# Side-chain swaps in a minibinder against an archaeal PadR domain protein

The target is a transcription regulator PadR N-terminal domain-containing protein from Candidatus Bathyarchaeota.

Target sequence: MGVKRIALNENDRIQLYIREVRERCLKSFLDVIIAYLLFIKPSWGYEIIAKIYGKLHILLSPGVVYPLLHSMEKKGLVKKERLERKEIYSLTEEGKKWLKQMLDASSYENVEFLHRYIQATAHESLEDWGEAAVEEHL

Starting binder sequence: MTREEALQEARDLMDKVIELSKKLYSPGTVEYIREWAEMAIREADVDSEPGEKFAVRVLKSKIKDPEQRKKLDEFERALERLRKLN

Computed backbone of the complex, before any changes:
């Protein structure tokens, strides 16, 4: 039973967009994030979901996580082993090499490329768009 | 009762929760509910109470309809029976 809140203020709307962008970014790197979690400790599907939720506050569904784990297994990046009736995922040696390469390439500048591109190419448009628009976002 | 019978009971109750969901939600939401219900069964089947309870909590956050909630409670009890057979 929920009462729908109708009066969203400007800050609430900004937070919805921030969450949307964050989720898109996380989903784009989800295989890297999962690989990193498995590098730290072999885990089963529930633990992966719970760790991402606890650390990043994004609740990924089983329909997102398990197909990705299967895809990573097919690529040779992870393996699963049955231990006490649980299917435990871990990185293969190929997965560890892949993770290192992805992390090395994930510099701040490469991850922030969209923002930097917009600022660099839309600088003239932002000036036409006006400083008032920027101040309203602050 | 056998593990196989407890597993079938849990699946039968999941199917009833899904049947009710189809009357209440979009197809995307029905699939979301199914995904979490299936995870709950998998976790219970391998004696993972934390995983089972996590999935049930997600289902309870989505499922508010009283009739559907009663069926979800029956599902939760079936999951507990399944887990305890480990």
């Amino acid at each position: 039973m929920g009462v729908k809140r109708i009066a969203l203020n400007e800050n609430d709307r900004i937070q919805l967009y921030i969450r949307e962008v964050r989720e898109r970014c996380l989903k784009s790197f989800l295989d890297v994030i999962i690989a990193y979690l498995l590098f730290i400790k072999p885990s089963w599907g529930y633990e992966i979901i719970a760790k991402i939720y606890g650390k990043l506050h994004i609740l990924l569904s089983p329909g997102v996580v398990y197909p990705l784990l299967h895809s990573m297994e097919k690529k040779g990046l992870v393996k699963k082993e049955r231990l006490e009736r649980k299917e435990i995922y871990s990185l293969t040696e190929e997965g560890k090499k892949w993770l290192k390469q992805m992390l090395d390439a994930s510099s701040y500048e490469n991850v922030e490329f969209l923002h930097r591109y917009i600022q660099a190419t839309a600088h003239e448009s932002l000036e036409d768009w006006g400083e008032a628009a920027v101040e309203e976002h602050l | 009762m056998t593990r196989e019978e407890a597993l079938q009971e849990a699946r039968d109750l999941m199917d009833k929760v899904i049947e009710l969901s189809k009357k209440l939600y979009s197809p995307g939401t029905v699939e979301y509910i199914r995904e979490w219900a299936e995870m709950a069964i998998r976790e219970a089947d391998v004696d993972s109470e934390p995983g089972e309870k996590f999935a049930v909590r997600v289902l309870k956050s989505k499922i508010k309809d009283p009739e559907q909630r009663k069926k979800l409670d029956e599902f939760e009890r079936a999951l507990e029976r399944l887990r305890k057979l480990n």

All structures and effects described here come from computation, and none was measured in an experiment.

## V58M

V58M is expected to weaken binding relative to the starting design, our first reference. On binder helix 3, both valine and the longer methionine rest against target L59, but binder Y32 loses touch with target S61. The extra length gains no new partner and may disturb the nearby fit, so V58 stays.

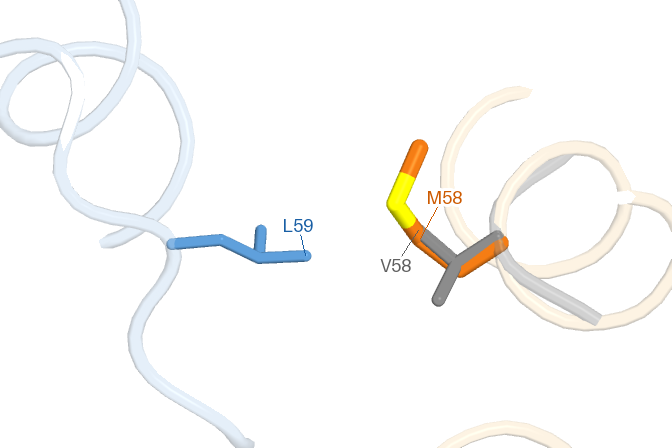
V58M beside target L59, with the old side chain in gray, the new one in orange and target residues in blue. These views use one predicted model apiece and draw its polar contacts as dashes; some don't hold up in repeat predictions, and the text doesn't count them.

## M39L/R42L/D47S

If M39L/R42L/D47S is introduced, the forecast is much weaker binding. In the reference, binder helix 2 sets M39 against target Y46, I49 and P62, and R42 against target Y66, while loop residue D47 has no steady partner. The variant cannot be placed reliably on the target. Leucine reaches less far than either helix residue, which may matter, but the swaps cannot be judged separately.

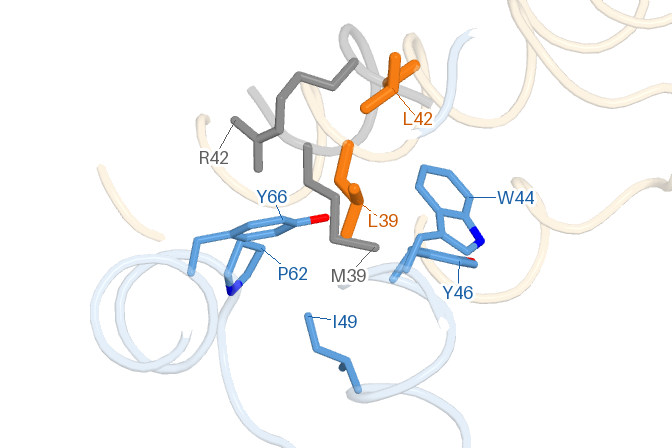
M39L and R42L with target W44, Y46, I49, P62 and Y66.

## E35L

E35L leaves the binder's predicted affinity about where it was. On helix 2, E35 hydrogen-bonds to target S61 and the backbone of G63, and lies against P62 and G63. Leucine cannot make those bonds and only grazes P62 and G63, and binder R42 also leaves target Y66. Perhaps the bonds barely repay the cost of stripping water from a carboxylate. The reference is unchanged.

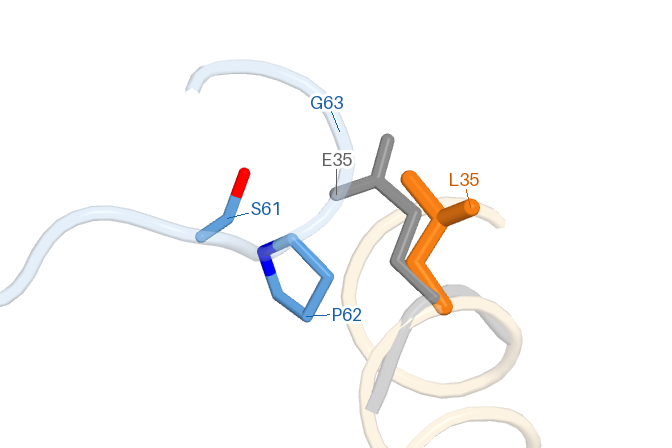
E35L with target S61, P62 and G63.

## D45E/P50L/F54L

D45E/P50L/F54L underperforms the reference in predicted binding. Binder position 45 still only brushes target R85, and position 50 still meets target Y46. The conspicuous change is on helix 3, where F54 spans target Y46, I49, A50, Y53 and L59, but leucine just skims Y46 and I49.

Helix 2 loses contacts too: binder E35 with target P62, R42 with Y66, and the hydrogen bond from E43 to W44. An underfilled hydrophobic patch is a plausible cause, though F54L is not tested alone.

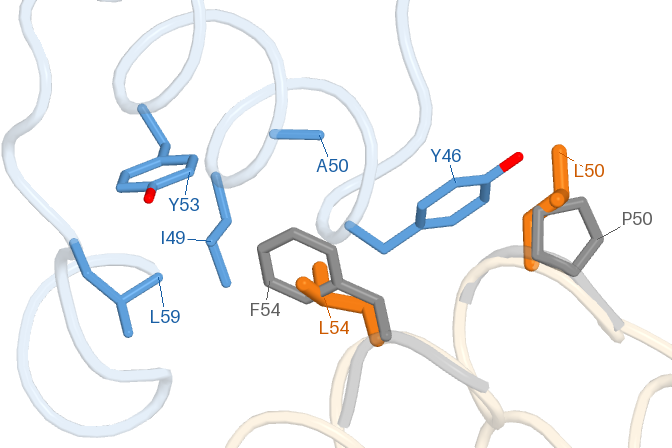
F54L and P50L with target Y46, I49, A50, Y53 and L59.

## Y32Q

Y32Q is expected to weaken binding sharply. Y32, on binder helix 2, leans against target S61, and with glutamine there the modelled complex becomes uncertain. So modest a contact hardly explains so large an effect. The aromatic ring may also support the binder's own structure, and it is retained.

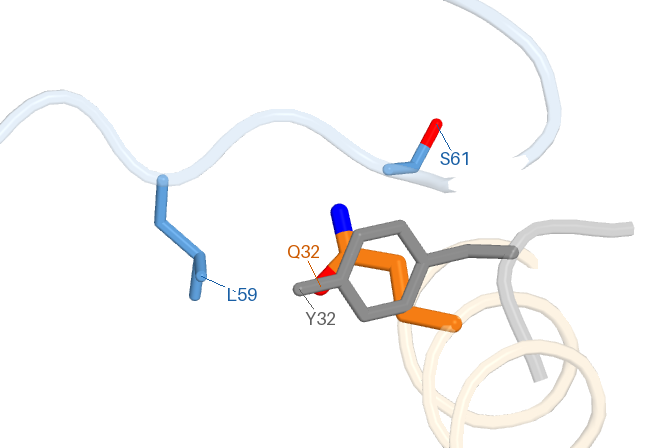
Y32Q with target L59 and S61.

## V46A

With V46A, the computed verdict is improved binding. Binder position 46 ends helix 2 and sits against target R85 and K86 both before and after the swap, so the contacts do not explain the gain. Alanine is smaller and suits a helix better than β-branched valine, which may let this end settle more comfortably. This design becomes the reference.

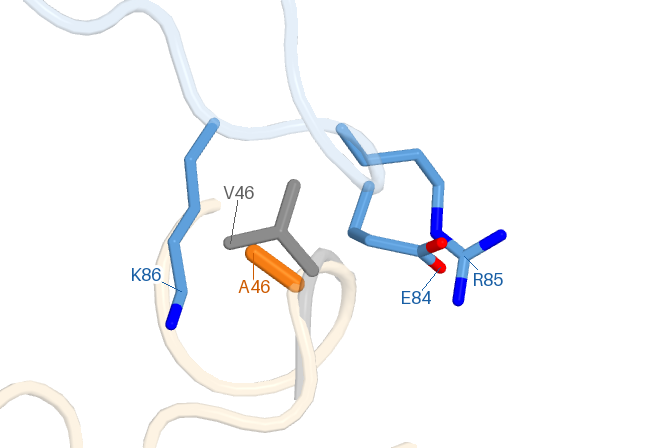
V46A with target E84, R85 and K86.

## G51I

G51I renders the binder far less potent in the prediction. G51, on binder helix 3, lies just within reach of target Y46, and the isoleucine variant has no dependable placement. Glycine has no side chain, so it may allow a close approach that a branched residue obstructs.

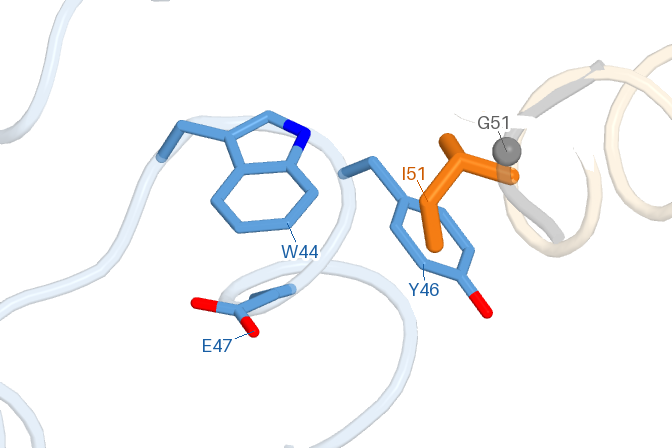
G51I overlaid on the reference pose, with target W44, Y46 and E47.

## E35K/M39F/F54M

E35K/M39F/F54M outperforms the reference in predicted binding. Binder F39 keeps methionine's contacts with target Y46, I49 and P62 and extends to G45 and Y66, as a broad ring can on a largely nonpolar surface. M54 holds target Y46, I49 and A50 but gives up Y53 and L59. K35 loses glutamate's hydrogen bonds and touches only target G63.

Elsewhere, binder R42 gains a salt bridge to target E87, binder A46 gains a backbone hydrogen bond to target K86, and binder V58 leaves target L59. The wider coverage by F39 is an appealing explanation, but the gain belongs to the set. All three swaps join V46A in the new reference.

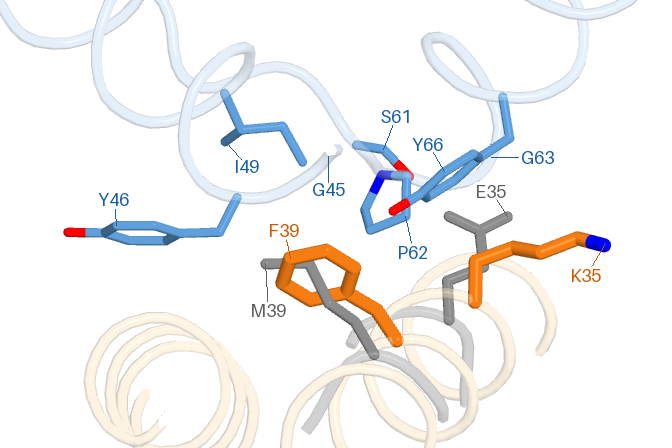
M39F and E35K with target G45, Y46, I49, S61, P62, G63 and Y66.

## R3F/F39Y/E43R

R3F/F39Y/E43R is expected to cost a great deal of binding, and the variant's position on the target is unresolved. R3, on binder helix 1, lies against the like-charged target R85, so replacing it could remove a repulsion. However, F39Y adds a hydroxyl at the nonpolar patch, and E43R reverses the charge of a residue that hydrogen-bonds to target W44 and rests on Y46. Either could outweigh any relief.

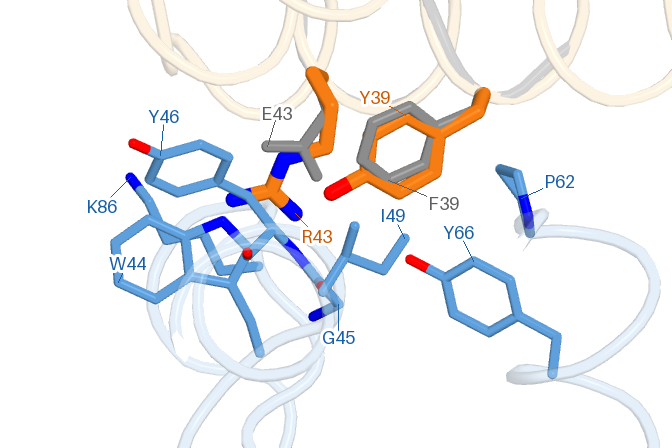
F39Y and E43R overlaid on the reference pose, with target W44, G45, Y46, I49, P62, Y66 and K86.

## D47Y

If D47Y is introduced, predicted binding is essentially unchanged. Binder D47, in the loop after helix 2, only brushes target K86, whereas tyrosine lies against target R85 and hydrogen-bonds to it. New contacts need not bring a net gain: these may merely offset the loss of a negative charge near basic residues. The reference keeps D47.

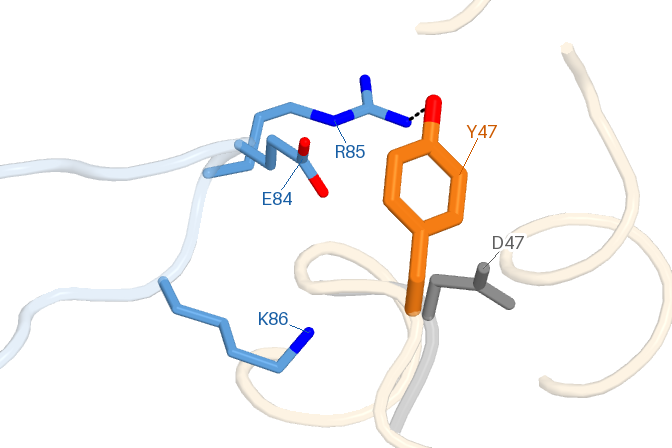
D47Y with target E84, R85 and K86.

## F39Y/R42Q/E43S

F39Y/R42Q/E43S makes the binder much less potent in the model, with no trustworthy arrangement of the complex. Glutamine lacks the charge for binder R42's salt bridge to target E87, and serine is probably too short to reproduce binder E43's bond to target W44. Tyrosine again brings a hydroxyl to position 39, but both F39Y designs also change E43, so its own effect is unknown.

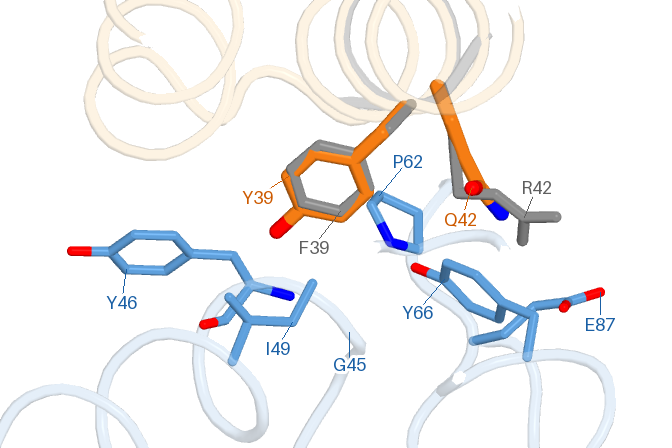
F39Y and R42Q overlaid on the reference pose, with target G45, Y46, I49, P62, Y66 and E87.

## R42E

R42E falls far short of the reference in predicted binding. Binder R42 lies against target Y66 and pairs with E87, while the glutamate variant finds no convincing placement. The swap shortens the side chain and would put a negative charge near another, which probably accounts for some of the loss. Here the effect can be assigned to position 42 alone.

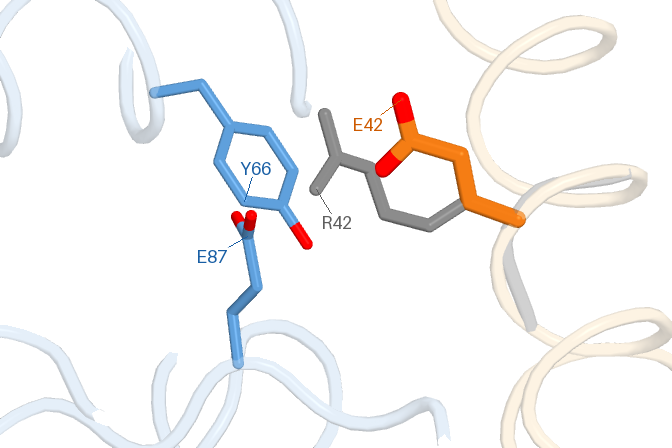
R42E overlaid on the reference pose, with target Y66 and E87.

## P50F

P50F is expected to weaken binding severely. Binder P50 sits at the start of helix 3, against target Y46, and with phenylalanine the binding mode is unclear. Proline is compact and restrains the backbone, and a large ring may both crowd the target and relax that restraint. Leucine here, in a design with other swaps, kept the contact but also accompanied a predicted loss.

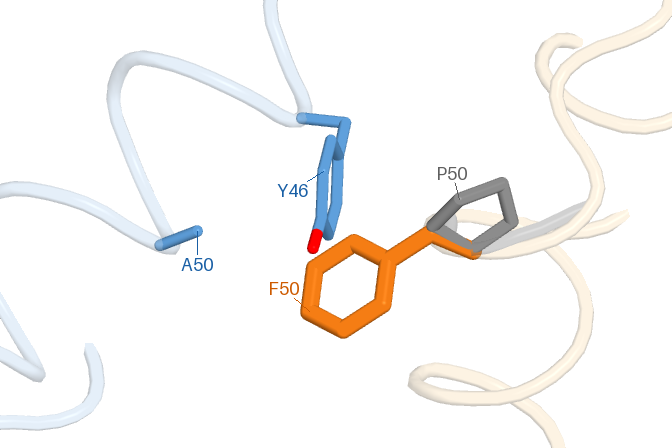
P50F overlaid on the reference pose, with target Y46 and A50.

## E43V/A46W/D47W

For E43V/A46W/D47W, the computed verdict is heavy impairment, without a well-defined complex. Valine cannot supply binder E43's hydrogen bond to target W44. One tryptophan replaces binder A46, which nestles against target R85 and K86, and the other replaces D47 next door. Crowding at 46 would fit the earlier preference for alanine over valine, although this design cannot establish it.

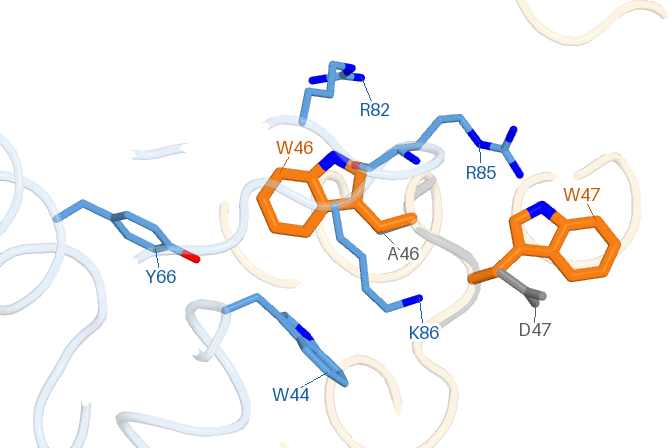
A46W and D47W overlaid on the reference pose, with target W44, Y66, R82, R85 and K86.

## R42L/D47N/G51Q

R42L/D47N/G51Q leaves the binder with far lower predicted affinity and no secure position on the target. It removes the arginine that meets target Y66 and E87, neutralizes binder D47 near target K86, and adds a side chain at binder position 51 beside target Y46. Positions 42 and 51 have each been sensitive to a lone swap, making them the likelier causes.

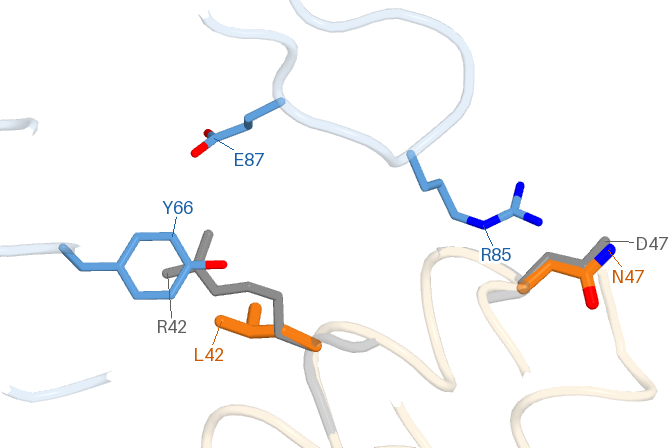
R42L and D47N overlaid on the reference pose, with target Y66, R85 and E87.

## K35H/E43A/D45L

K35H/E43A/D45L trails the reference by a wide margin in predicted binding, and its new contacts cannot be read with confidence. In the reference, binder K35 touches target G63, E43 bonds to target W44, and D45 shares a backbone hydrogen bond with target R85. Alanine cannot replace the E43 bond, while a backbone bond could in principle survive a swap. Suspicion again falls on position 43, though without proof.

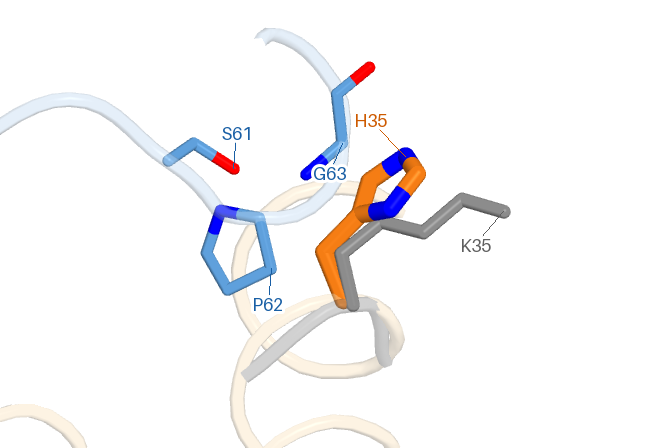
K35H overlaid on the reference pose, with target S61, P62 and G63.

## K35Y/F39V/G51V

K35Y/F39V/G51V is expected to reduce binding greatly, and the model settles on no credible complex. Tyrosine adds a large ring where binder K35 meets target G63. Valine at binder position 39 is too small to span the surface from target Y46 to Y66, while valine at 51 adds bulk beside Y46. The design may therefore create a gap in one place and crowding in another.

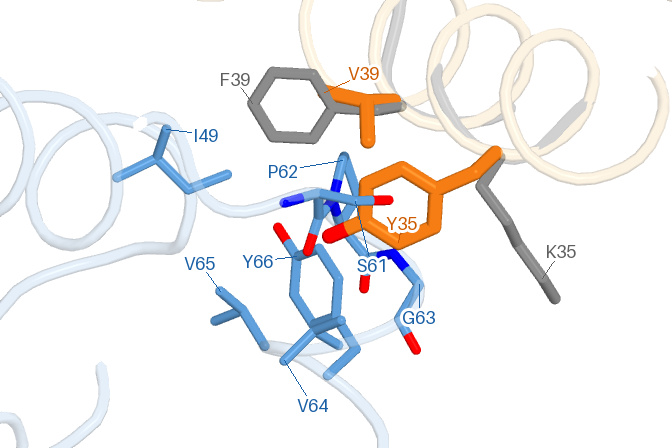
F39V and K35Y overlaid on the reference pose, with target I49, S61, P62, G63, V64, V65 and Y66.

## Y32R/P50D/M54I

If Y32R/P50D/M54I is introduced, the prediction is a steep drop in binding, with the binder's placement in doubt. Charged residues replace binder Y32 beside target S61 and binder P50 beside target Y46, both positions already sensitive to single swaps. Isoleucine is also shorter and stiffer than M54, so it may fit target Y46, I49 and A50 less well. Their separate shares are unknown.

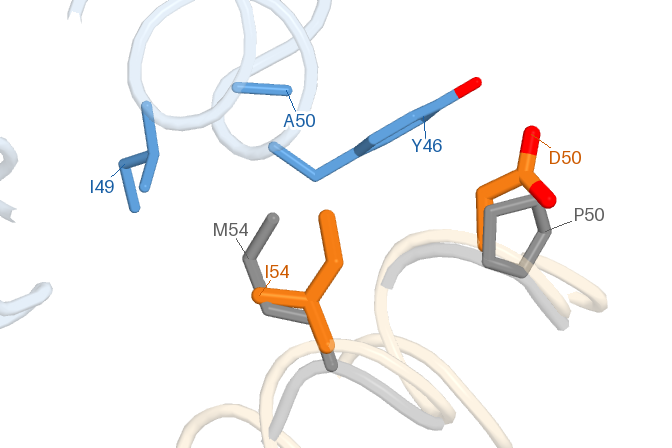
M54I and P50D with target Y46, I49 and A50.

## K35Q/E52Q/L85A

K35Q/E52Q/L85A renders the binder more potent in the prediction, and all three swaps are kept. Binder Q35 stays against target G63 and restores a hydrogen bond to S61, using an uncharged amide. Binder position 52 has no steady target contact before or after, and binder A85 just reaches target R85, which leucine did not steadily touch.

Target R85 also gains a backbone hydrogen bond with binder A44 and contact with binder D47. Meanwhile, binder R42 loses its salt bridge to target E87, and binder R3 comes near the like-charged target R82. The improvement cannot be assigned to any one swap, but it suggests that the salt bridge is dispensable.

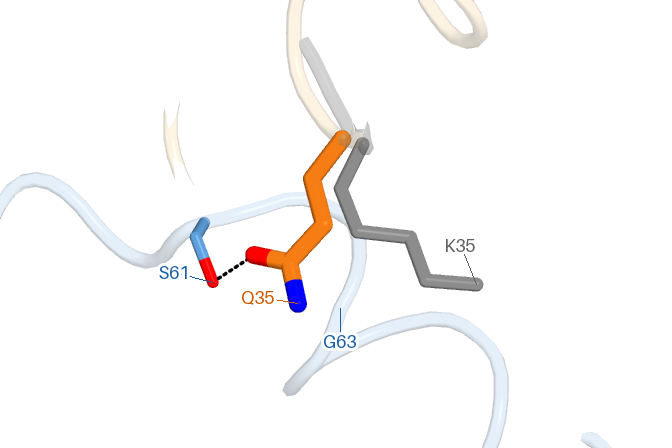
K35Q with target S61 and G63.

## The final design

The best design overall carries E35Q/M39F/V46A/E52Q/F54M/L85A. It is predicted to bind far better than the starting design, and its interface is modelled with confidence.

Final binder sequence: MTREEALQEARDLMDKVIELSKKLYSPGTVEYIRQWAEFAIREADADSEPGQKMAVRVLKSKIKDPEQRKKLDEFERALERLRKAN

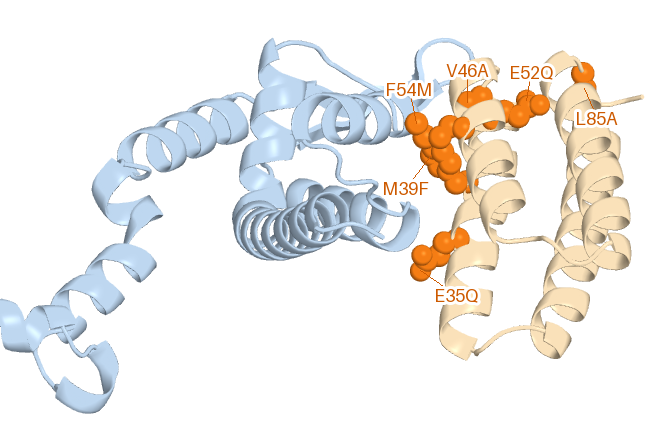
The whole final complex, with the target in pale blue, the binder in pale orange and side chains that differ from the start as orange spheres.

## What this target wants from a binder

The predictions favor hydrophobic coverage of target Y46, I49, P62 and their neighbors. Binder F39 spans this surface, M54 covers Y46, I49 and A50, and W36 lies along target L59, S61 and P62. The evidence for F39 and M54 comes from combined swaps, and W36 is never varied.

Around that center, the predictions favor keeping binder Y32 near target S61, R42 against target Y66, and E43 bonded to target W44, although E43 is never changed alone. Binder position 35 is more permissive, accepting glutamate, leucine, lysine and, in the best design, glutamine.

Compact residues are favored where the chains appear to come close: binder P50 and G51 beside target Y46, and binder A46 beside target K86. In the final model, binder residues 44 to 47, along with L82 and R83, engage target R85 and K86 largely through backbone hydrogen bonds, and binder S48 adds a bond to target W44.

The predictions argue against bulk at binder positions 50 and 51, a negative charge at 42, glutamine at 32 and methionine at 58. They also give reason for caution with tryptophan at 46, with tyrosine or smaller aliphatic residues at 39, and with replacing E43, all of which appear only in combinations predicted to bind much more weakly.